The target was a globin from Thiomicrorhabdus.

Target sequence: MNTPKTSPGSCPVSPAFRREDYPDAPFPDQEIYQHLGEESIRKLIRRHHRLMRTSHIGHLFGKDDQRFERIIEYTCDYFVEMLGGPKYFTGQRGEPRLGRRHRPFALTPADREAWLDFFRQALMENAIPQEIAQNLWNWVEPLSMRFLTPRIAPQQLQRMYLYTDKTGKTDD

Starting minibinder: FDFEKNLRQLLKNYEFEDFDELYDYVYDDEADFYRVMGLPVDGEFKREFKEEYEEEMKEIYRKHKS

The predicted pose of the binder on its target:
Amino acid sequence: MNTPKTSPGSCPVSPAFRREDYPDAPFPDQEIYQHLGEESIRKLIRRHHRLMRTSHIGHLFGKDDQRFERIIEYTCDYFVEMLGGPKYFTGQRGEPRLGRRHRPFALTPADREAWLDFFRQALMENAIPQEIAQNLWNWVEPLSMRFLTPRIAPQQLQRMYLYTDKTGKTDD
Amino acid sequence: FDFEKNLRQLLKNYEFEDFDELYDYVYDDEADFYRVMGLPVDGEFKREFKEEYEEEMKEIYRKHKS
């Protein structure tokens, strides 16, 4: 009931979609922190961000190295907490306002795909165990759809899979 | 994040009866985002959202309707 309604006879420009139309993004296993350890999680996130920074989407991070390091630290705190670690992220309520911290960029669908490709690469390079990597992927892949600006109906977005070779796991 | 661009796109695509309906829609969308991120949607979230966005939303809405 809280979603806007297209009036009878109006001509909507884009398809309406509901929050329920997004694929499920189950929260990751909170035991991952105990299995990987805090430093392993931080190494994963740092590697992911450095891959993005030196790539064709690196412009999203600007040129300020100190700001980039703060983004990494903030993201690490979030992942550590979500994976069952200390509450570094939600325990810090004095940061600049709401919303802009969790949506720092105007992302396109192509930016999302690159983000995910580099996350996959970081998982592999850091030798994250397959079951843990898949659990993380089941969370971040659908969650990333909510980072797009402007919002795009999930039916228009490509599903991305952790394994994309001839194994049959990810060929859609 | 270009909030103004997104809000203008929303107003082009949907009809809202009044500002309150627009405000509630955008608020509910942000609250949903917080929930899926595992973040609290409490009184502080409500106050911060209003403080950050309400006046900008009013200005953009008035211009859209003018």
């Amino acid at each position: 009931m809280n979603t806007p309604k297209t009036s009878p006879g109006s001509c909507p420009v884009s398809p309406a979609f509901r929050r329920e139309d997004y694929p499920d993004a189950p929260f990751p296993d909170q035991e991952i922190y105990q299995h990987l350890g805090e430093e392993s999680i931080r190494k994963l996130i740092r590697r992911h961000h450095r891959l993005m920074r030196t790539s064709h989407i690196g412009h999203l991070f600007g040129k300020d190295d100190q700001r980039f390091e703060r983004i990494i630290e903030y993201t690490c705190d979030y992942f550590v907490e979500m994976l069952g670690g200390p509450k570094y992220f939600t325990g810090q309520r004095g940061e600049p306002r709401l919303g802009r911290r969790h949506r720092p960029f105007a992302l396109t669908p192509a930016d999302r795909e690159a983000w995910l490709d580099f996350f996959r690469q970081a998982l592999m390079e850091n030798a994250i165990p397959q079951e843990i990597a898949q659990n993380l992927w089941n969370w971040v892949e659908p969650l990333s759809m909510r980072f797009l600006t402007p919002r795009i109906a999930p039916q228009q977005l490509q599903r991305m899979y952790l394994y994309t070779d001839k194994t049959g796991k990810t060929d859609d | 994040f270009d909030f103004e661009k997104n809000l203008r796109q929303l107003l082009k695509n949907y009809e809202f009866e009044d500002f309150d309906e627009l405000y509630d829609y955008v608020y509910d969308d942000e609250a949903d985002f917080y929930r899926v991120m595992g973040l609290p949607v409490d009184g502080e979230f409500k106050r911060e959202f209003k403080e950050e966005y309400e006046e900008e939303m009013k200005e953009i809405y008035r211009k859209h309707k003018s």

All structures and changes in binding described here were computed predictions, with nothing measured at the bench.

## Candidate 1: Y34E

Y34E was expected to hurt binding severely. In the binder's second helix, Tyr34 had rested against the target's Leu98 and His102 and hydrogen-bonded to the Gly99 backbone. With glutamate there, the binder could not be placed reliably, perhaps because a short, charged side chain covered that surface poorly. The starting design remained the current lead.

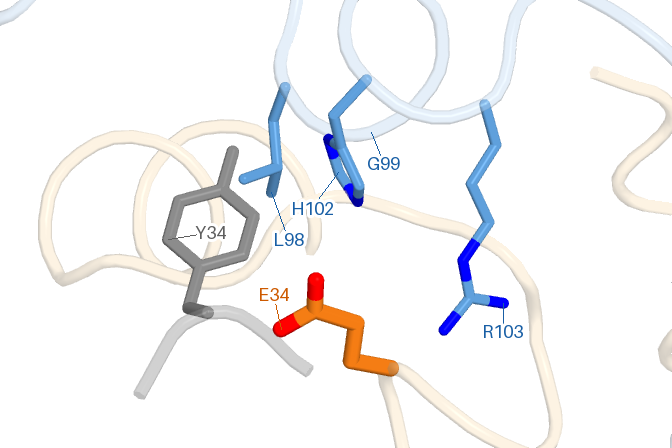
Y34E overlaid on the earlier pose near target Leu98, Gly99, His102 and Arg103, with the old side chain gray, the new one orange and target residues blue. These views use one predicted model apiece and draw its polar contacts as dashes; the text counts only contacts that most of the models share.

## Candidate 2: D2N and K12Y

Together, D2N and K12Y left predicted binding essentially unchanged. The binder's Asp2 had only grazed target Thr149, and Asn2 found no lasting partner. Position 12, in the first helix, made no persistent contact as either residue. Although the binder shifted and its Asp32 gained a salt bridge to target Arg19, neither substitution was kept.

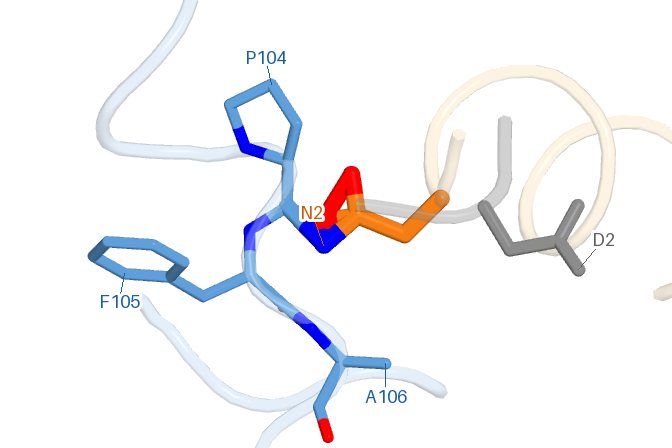
D2N beside target Pro104, Phe105 and Ala106.

## Candidate 3: F1Y and N13E

F1Y with N13E was expected to help greatly, and this candidate became the current lead. The binder's N-terminal Phe1 had leaned on target Arg103 and Thr149. Tyr1 lay against Arg103 and Phe147, and its backbone hydrogen-bonded to those of Arg103 and Phe105. Binder position 13 only brushed the target before and after, while Asn6 gained hydrogen bonds to the target backbone at Leu148 and Arg151. A better-anchored N-terminus was a plausible explanation, but neither substitution was tested alone.

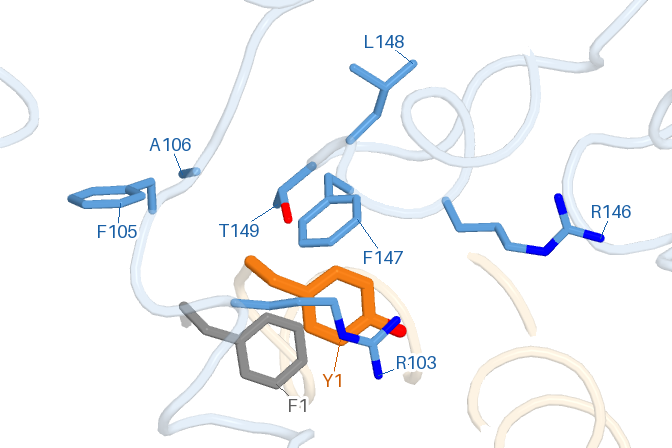
F1Y among target Arg103, Phe105, Phe147 and Thr149.

## Candidate 4: L11Q and M37Q

This pair, L11Q and M37Q, was expected to hurt badly and was dropped. The binder's Leu11 had made only a glancing contact, which Gln11 lacked. Its Met37 had nestled against target Tyr78 and Leu143, whereas Gln37 kept the backbone hydrogen bond to Tyr78 but lay against Leu98 and Phe147. The binder moved, and Tyr1 lost its backbone pairing. A polar amide may have suited this hydrophobic patch poorly, though L11Q could also have contributed.

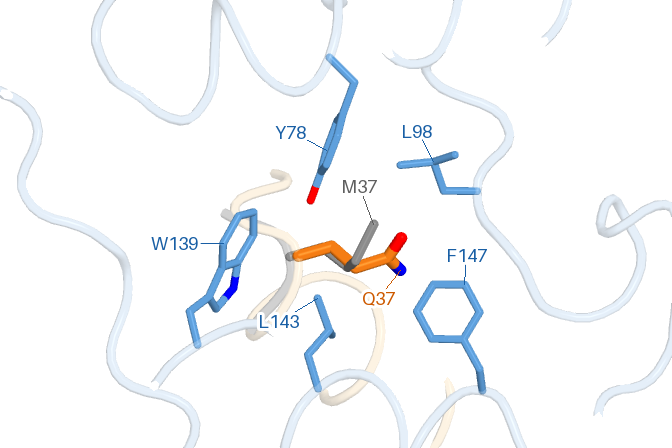
M37Q near target Tyr78, Leu98, Leu143 and Phe147.

## Candidate 5: Y34M

Y34M was expected to do serious harm and was discarded. The binder's Tyr34 had lain against target Leu98, and methionine left no dependable binding position. Since both a charged and a hydrophobic replacement fared badly, the site probably needed tyrosine's flat ring, its hydroxyl, or both.

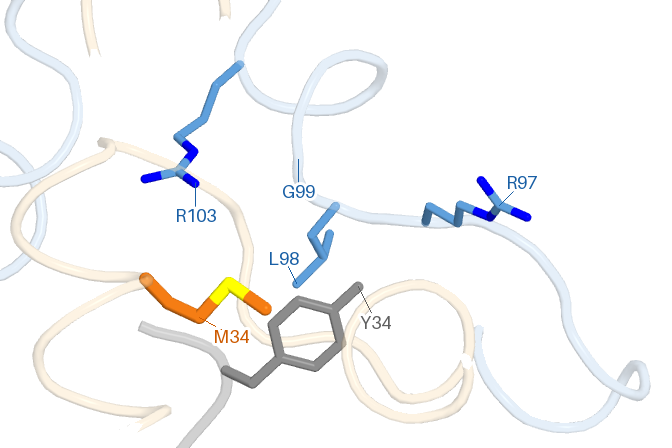
Y34M overlaid on the earlier pose near target Leu98, Gly99 and Arg103.

## Candidate 6: V36Y and E48Q

Combining V36Y with E48Q was expected to hurt substantially, so the current lead stood. The binder's Val36 had sat against target Leu143 and Arg146, its backbone hydrogen-bonded to Trp139. Tyr36 kept the packing and reached Pro23 and Ala25, but lost the Trp139 bond. In the binder's third helix, Gln48 touched target Leu98 where Glu48 had no steady partner, while Tyr25 lost its bond to target Phe17. The larger ring may have fitted awkwardly, although its effect was not isolated.

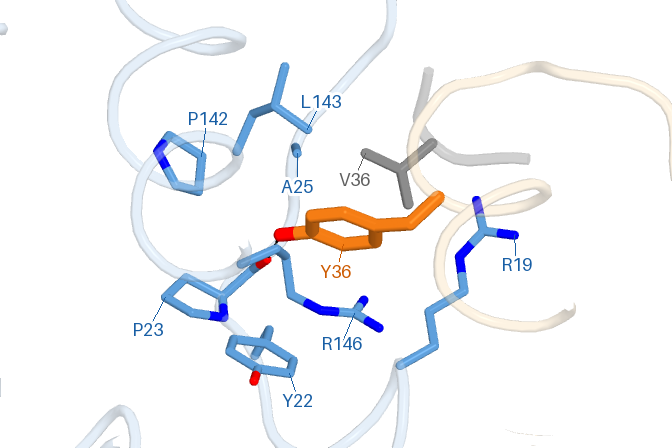
V36Y near target Pro23, Ala25, Leu143 and Arg146.

## Candidate 7: E30R

E30R was expected to hurt sharply and was not retained. The binder's Glu30 had formed a salt bridge with target Arg103. Arg30 held no contact, and the binder bound in a different arrangement. Reversing the charge probably turned attraction into repulsion.

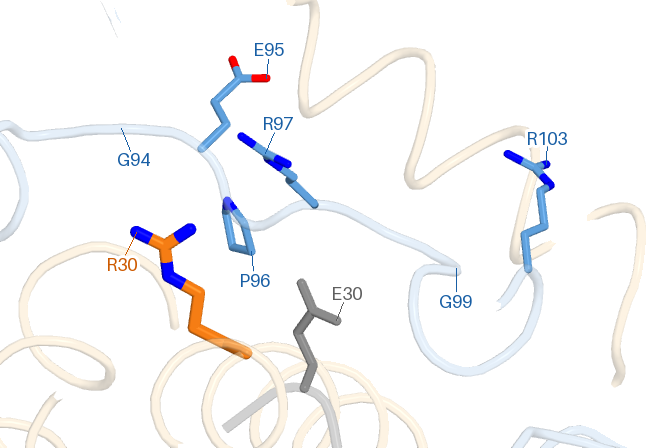
E30R near target Arg97, Gly99 and Arg103.

## Candidate 8: Y1R and Q9E

With Y1R and Q9E, the expected harm was large, and both were set aside. The binder's Arg1 lost Tyr1's packing and backbone pairing and sat near the like charge of target Arg101. Glu9 lost the hydrogen bond Gln9 had made to the target's Arg151 backbone. The shifted binder gained salt bridges elsewhere but released target Thr149, suggesting that those bridges could not replace the N-terminal contacts.

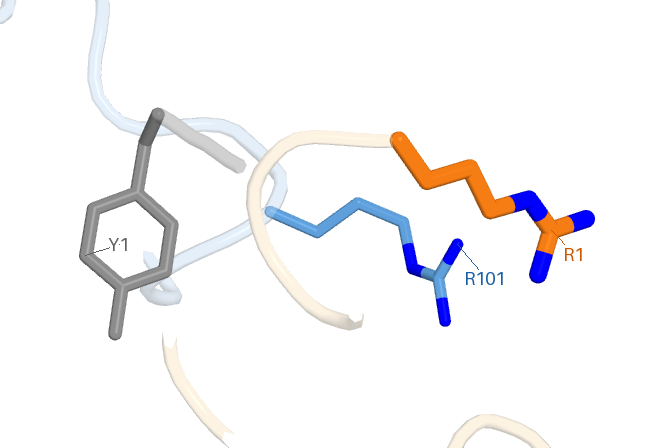
Y1R beside target Arg101, with the old binder overlaid on the new pose.

## Candidate 9: D2N and F33K

D2N paired with F33K was expected to hurt severely and went no further. The binder's Asp2 had contacted target Thr149, and its Phe33 had fitted among Arg103, Arg146 and Phe147. No credible complex emerged afterward. Lysine between arginines was the likelier cause, but D2N had been tolerated only in an earlier design, where Asp2 did less.

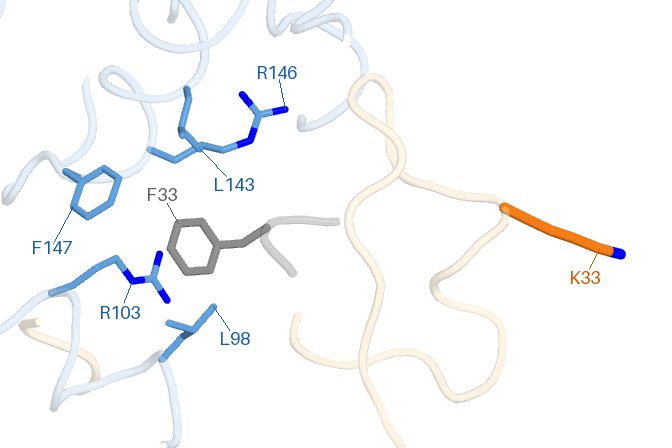
F33K overlaid on the earlier pose near target Arg103, Arg146 and Phe147.

## Candidate 10: L39Y

L39Y was expected to hurt, leaving the current lead in place. In the loop after the binder's second helix, Leu39 had rested on target Phe89. Tyr39 instead met Tyr78 and Pro96, and the binder shifted, losing backbone hydrogen bonds at Tyr1 and Asp2. A poor fit here may therefore have disturbed distant contacts.

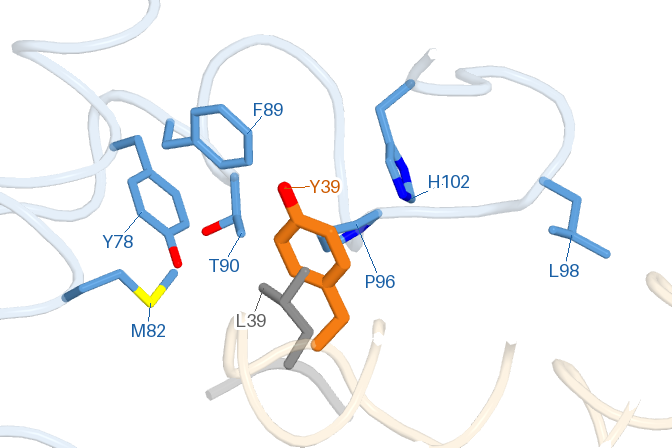
L39Y among target Tyr78, Phe89 and Pro96.

## Candidate 11: Y25Q

No appreciable change in binding was expected from Y25Q, and it was not adopted. The binder's Tyr25 had hydrogen-bonded to the target's Phe17 backbone, whereas Gln25 merely skimmed Arg19. That bond seemed dispensable.

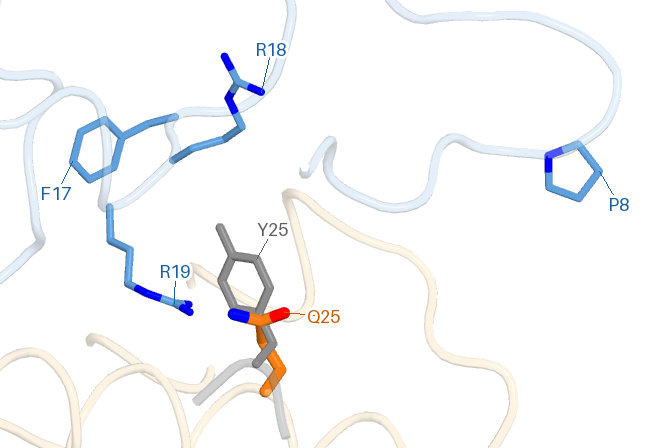
Y25Q near target Phe17 and Arg19.

## Candidate 12: L39H

L39H was expected to hurt a great deal and was rejected. The binder's His39 traded leucine's contact with target Phe89 for Pro96. Again the binder shifted and its N-terminal contacts suffered. Both rings thus behaved similarly, suggesting that a branched aliphatic side chain fitted this spot better.

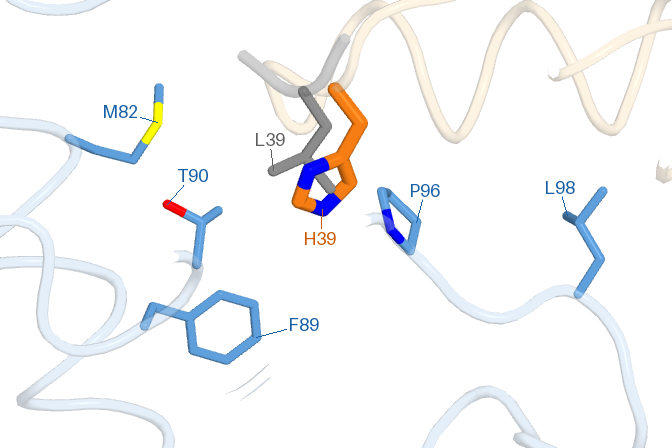
L39H near target Phe89, Pro96 and Leu98.

## Candidate 13: K5H

K5H was expected to hurt binding and was not carried forward. Like Lys5, the binder's His5 lay against target Thr149. However, neighboring Asn6 lost its contact with Thr149 and its hydrogen bonds to the target's Leu148 and Arg151 backbone. New polar contacts elsewhere apparently did not compensate.

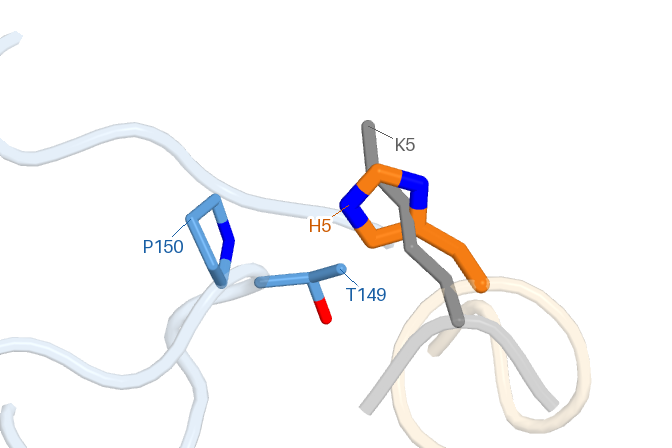
K5H beside target Thr149 and Pro150.

## Candidate 14: K5R

Though it preserved the charge, K5R was also expected to hurt and was dropped. The binder's Arg5 only grazed target Thr149 and Pro150, and Asn6 lost contact with Leu148 and Thr149. Taken with the histidine result, this suggested that lysine's slender chain helped the first helix sit closely against this target loop.

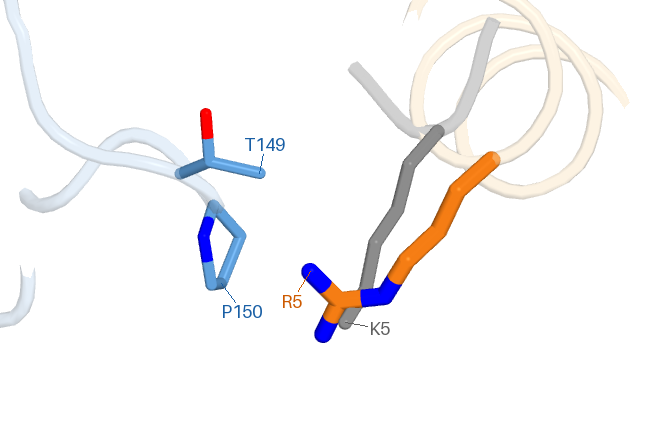
K5R next to target Thr149 and Pro150.

## Candidate 15: E13D and E56Q

E13D and E56Q together were expected to hurt, so neither was kept. The binder's Asp13 lost Glu13's faint contacts with target Thr6 and Ala16. In its third helix, Gln56 lost Glu56's salt bridge to target Arg100. The binder shifted, also breaking Glu52's bridge to Arg100 and Val36's bond to Trp139. Weaker attraction to Arg100 was a reasonable, but unisolated, explanation.

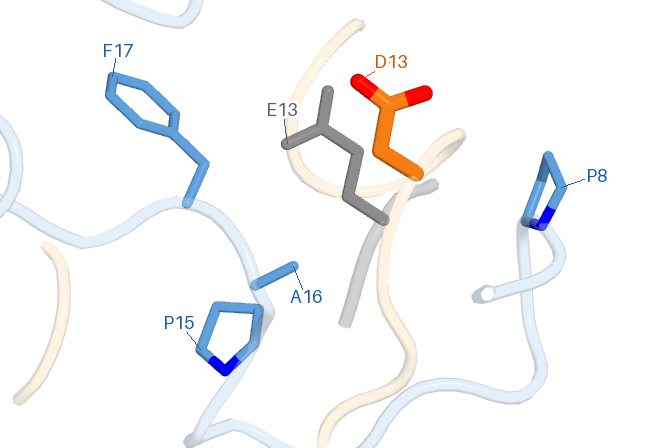
E13D near target Pro15, Ala16 and Phe17.

## Candidate 16: E30P

The expected harm from E30P was severe, and the current lead held. Proline removed the acid that paired with target Arg103, and the binder had no reliable placement. As with E30R, losing the salt bridge probably mattered, and proline may also have distorted the binder's second helix.

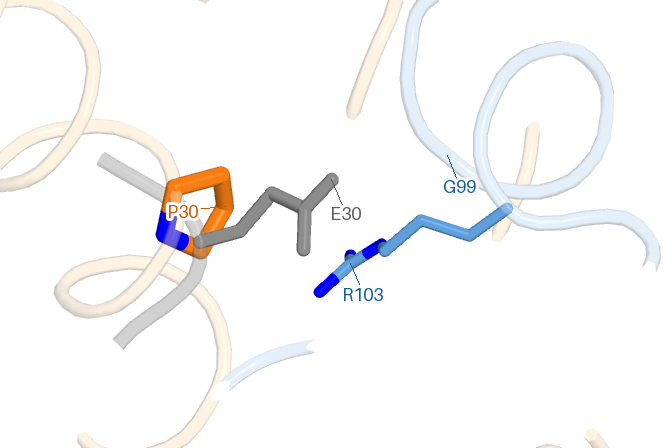
E30P overlaid on the earlier pose near target Gly99 and Arg103.

## Candidate 17: F33L

F33L was expected to help and became the current lead. The binder's Leu33 touched the same target residues as Phe33: Arg103, Arg146 and Phe147. The contacts therefore did not explain the gain, although a smaller side chain that remained hydrophobic and uncharged may have fitted more comfortably.

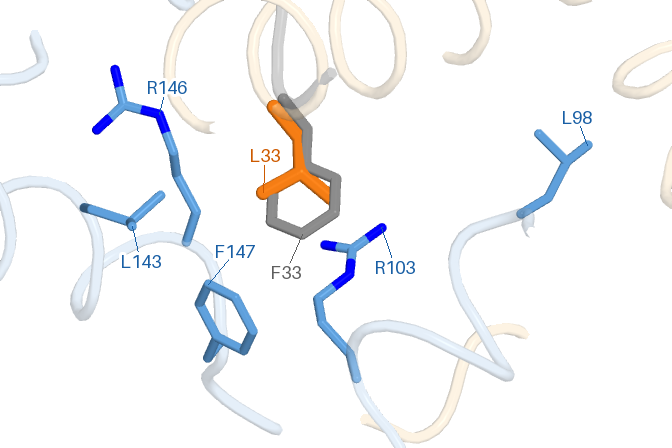
F33L among target Arg103, Arg146 and Phe147.

## What the predictions favored

The best design overall carried F1Y, N13E and F33L, and was expected to bind far better than the start.

Final sequence: YDFEKNLRQLLKEYEFEDFDELYDYVYDDEADLYRVMGLPVDGEFKREFKEEYEEEMKEIYRKHKS

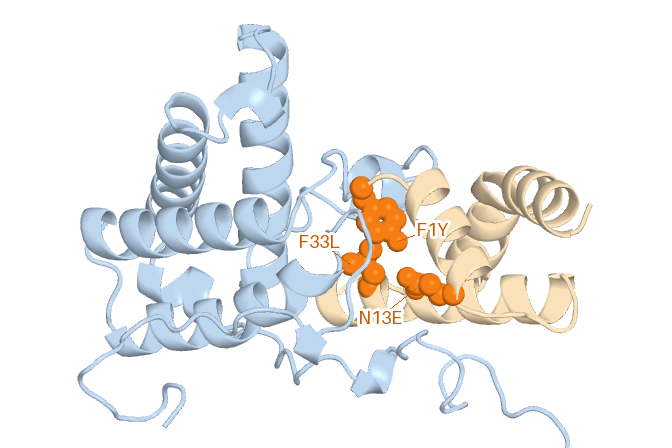
The final complex, with the target pale blue, the binder pale orange and the side chains changed from the start as orange spheres.

The predictions favored a hydrophobic center built on the binder's second helix. Leu33 fitted against target Phe147 and the flanking arginines, Tyr34 covered Leu98 and His102, compact Val36 met Leu143, and Met37 lay by Tyr78. Just beyond the helix, aliphatic Leu39 rested on target Phe89.

Around this center, the target's arginines were matched by binder acids: Glu30 with Arg103, Asp28 with Arg19, Asp29 with Arg151, Asp32 with Arg146, and Glu52 and Glu56 with Arg100. Only Glu30 was probed alone. At the binder's N-terminus, the favored arrangement had Tyr1 paired with the target backbone at Arg103 and Phe105, and Lys5 and Asn6 against the loop around Thr149.

The predictions argued against replacing the binder's Tyr34 or Lys5, removing the acid at 30, or putting rings at 39. Less certainly, because these substitutions came in pairs, they disfavored positive charge at 1 or 33, bulk at 36, a polar side chain at 37 and loss of the acid at 56.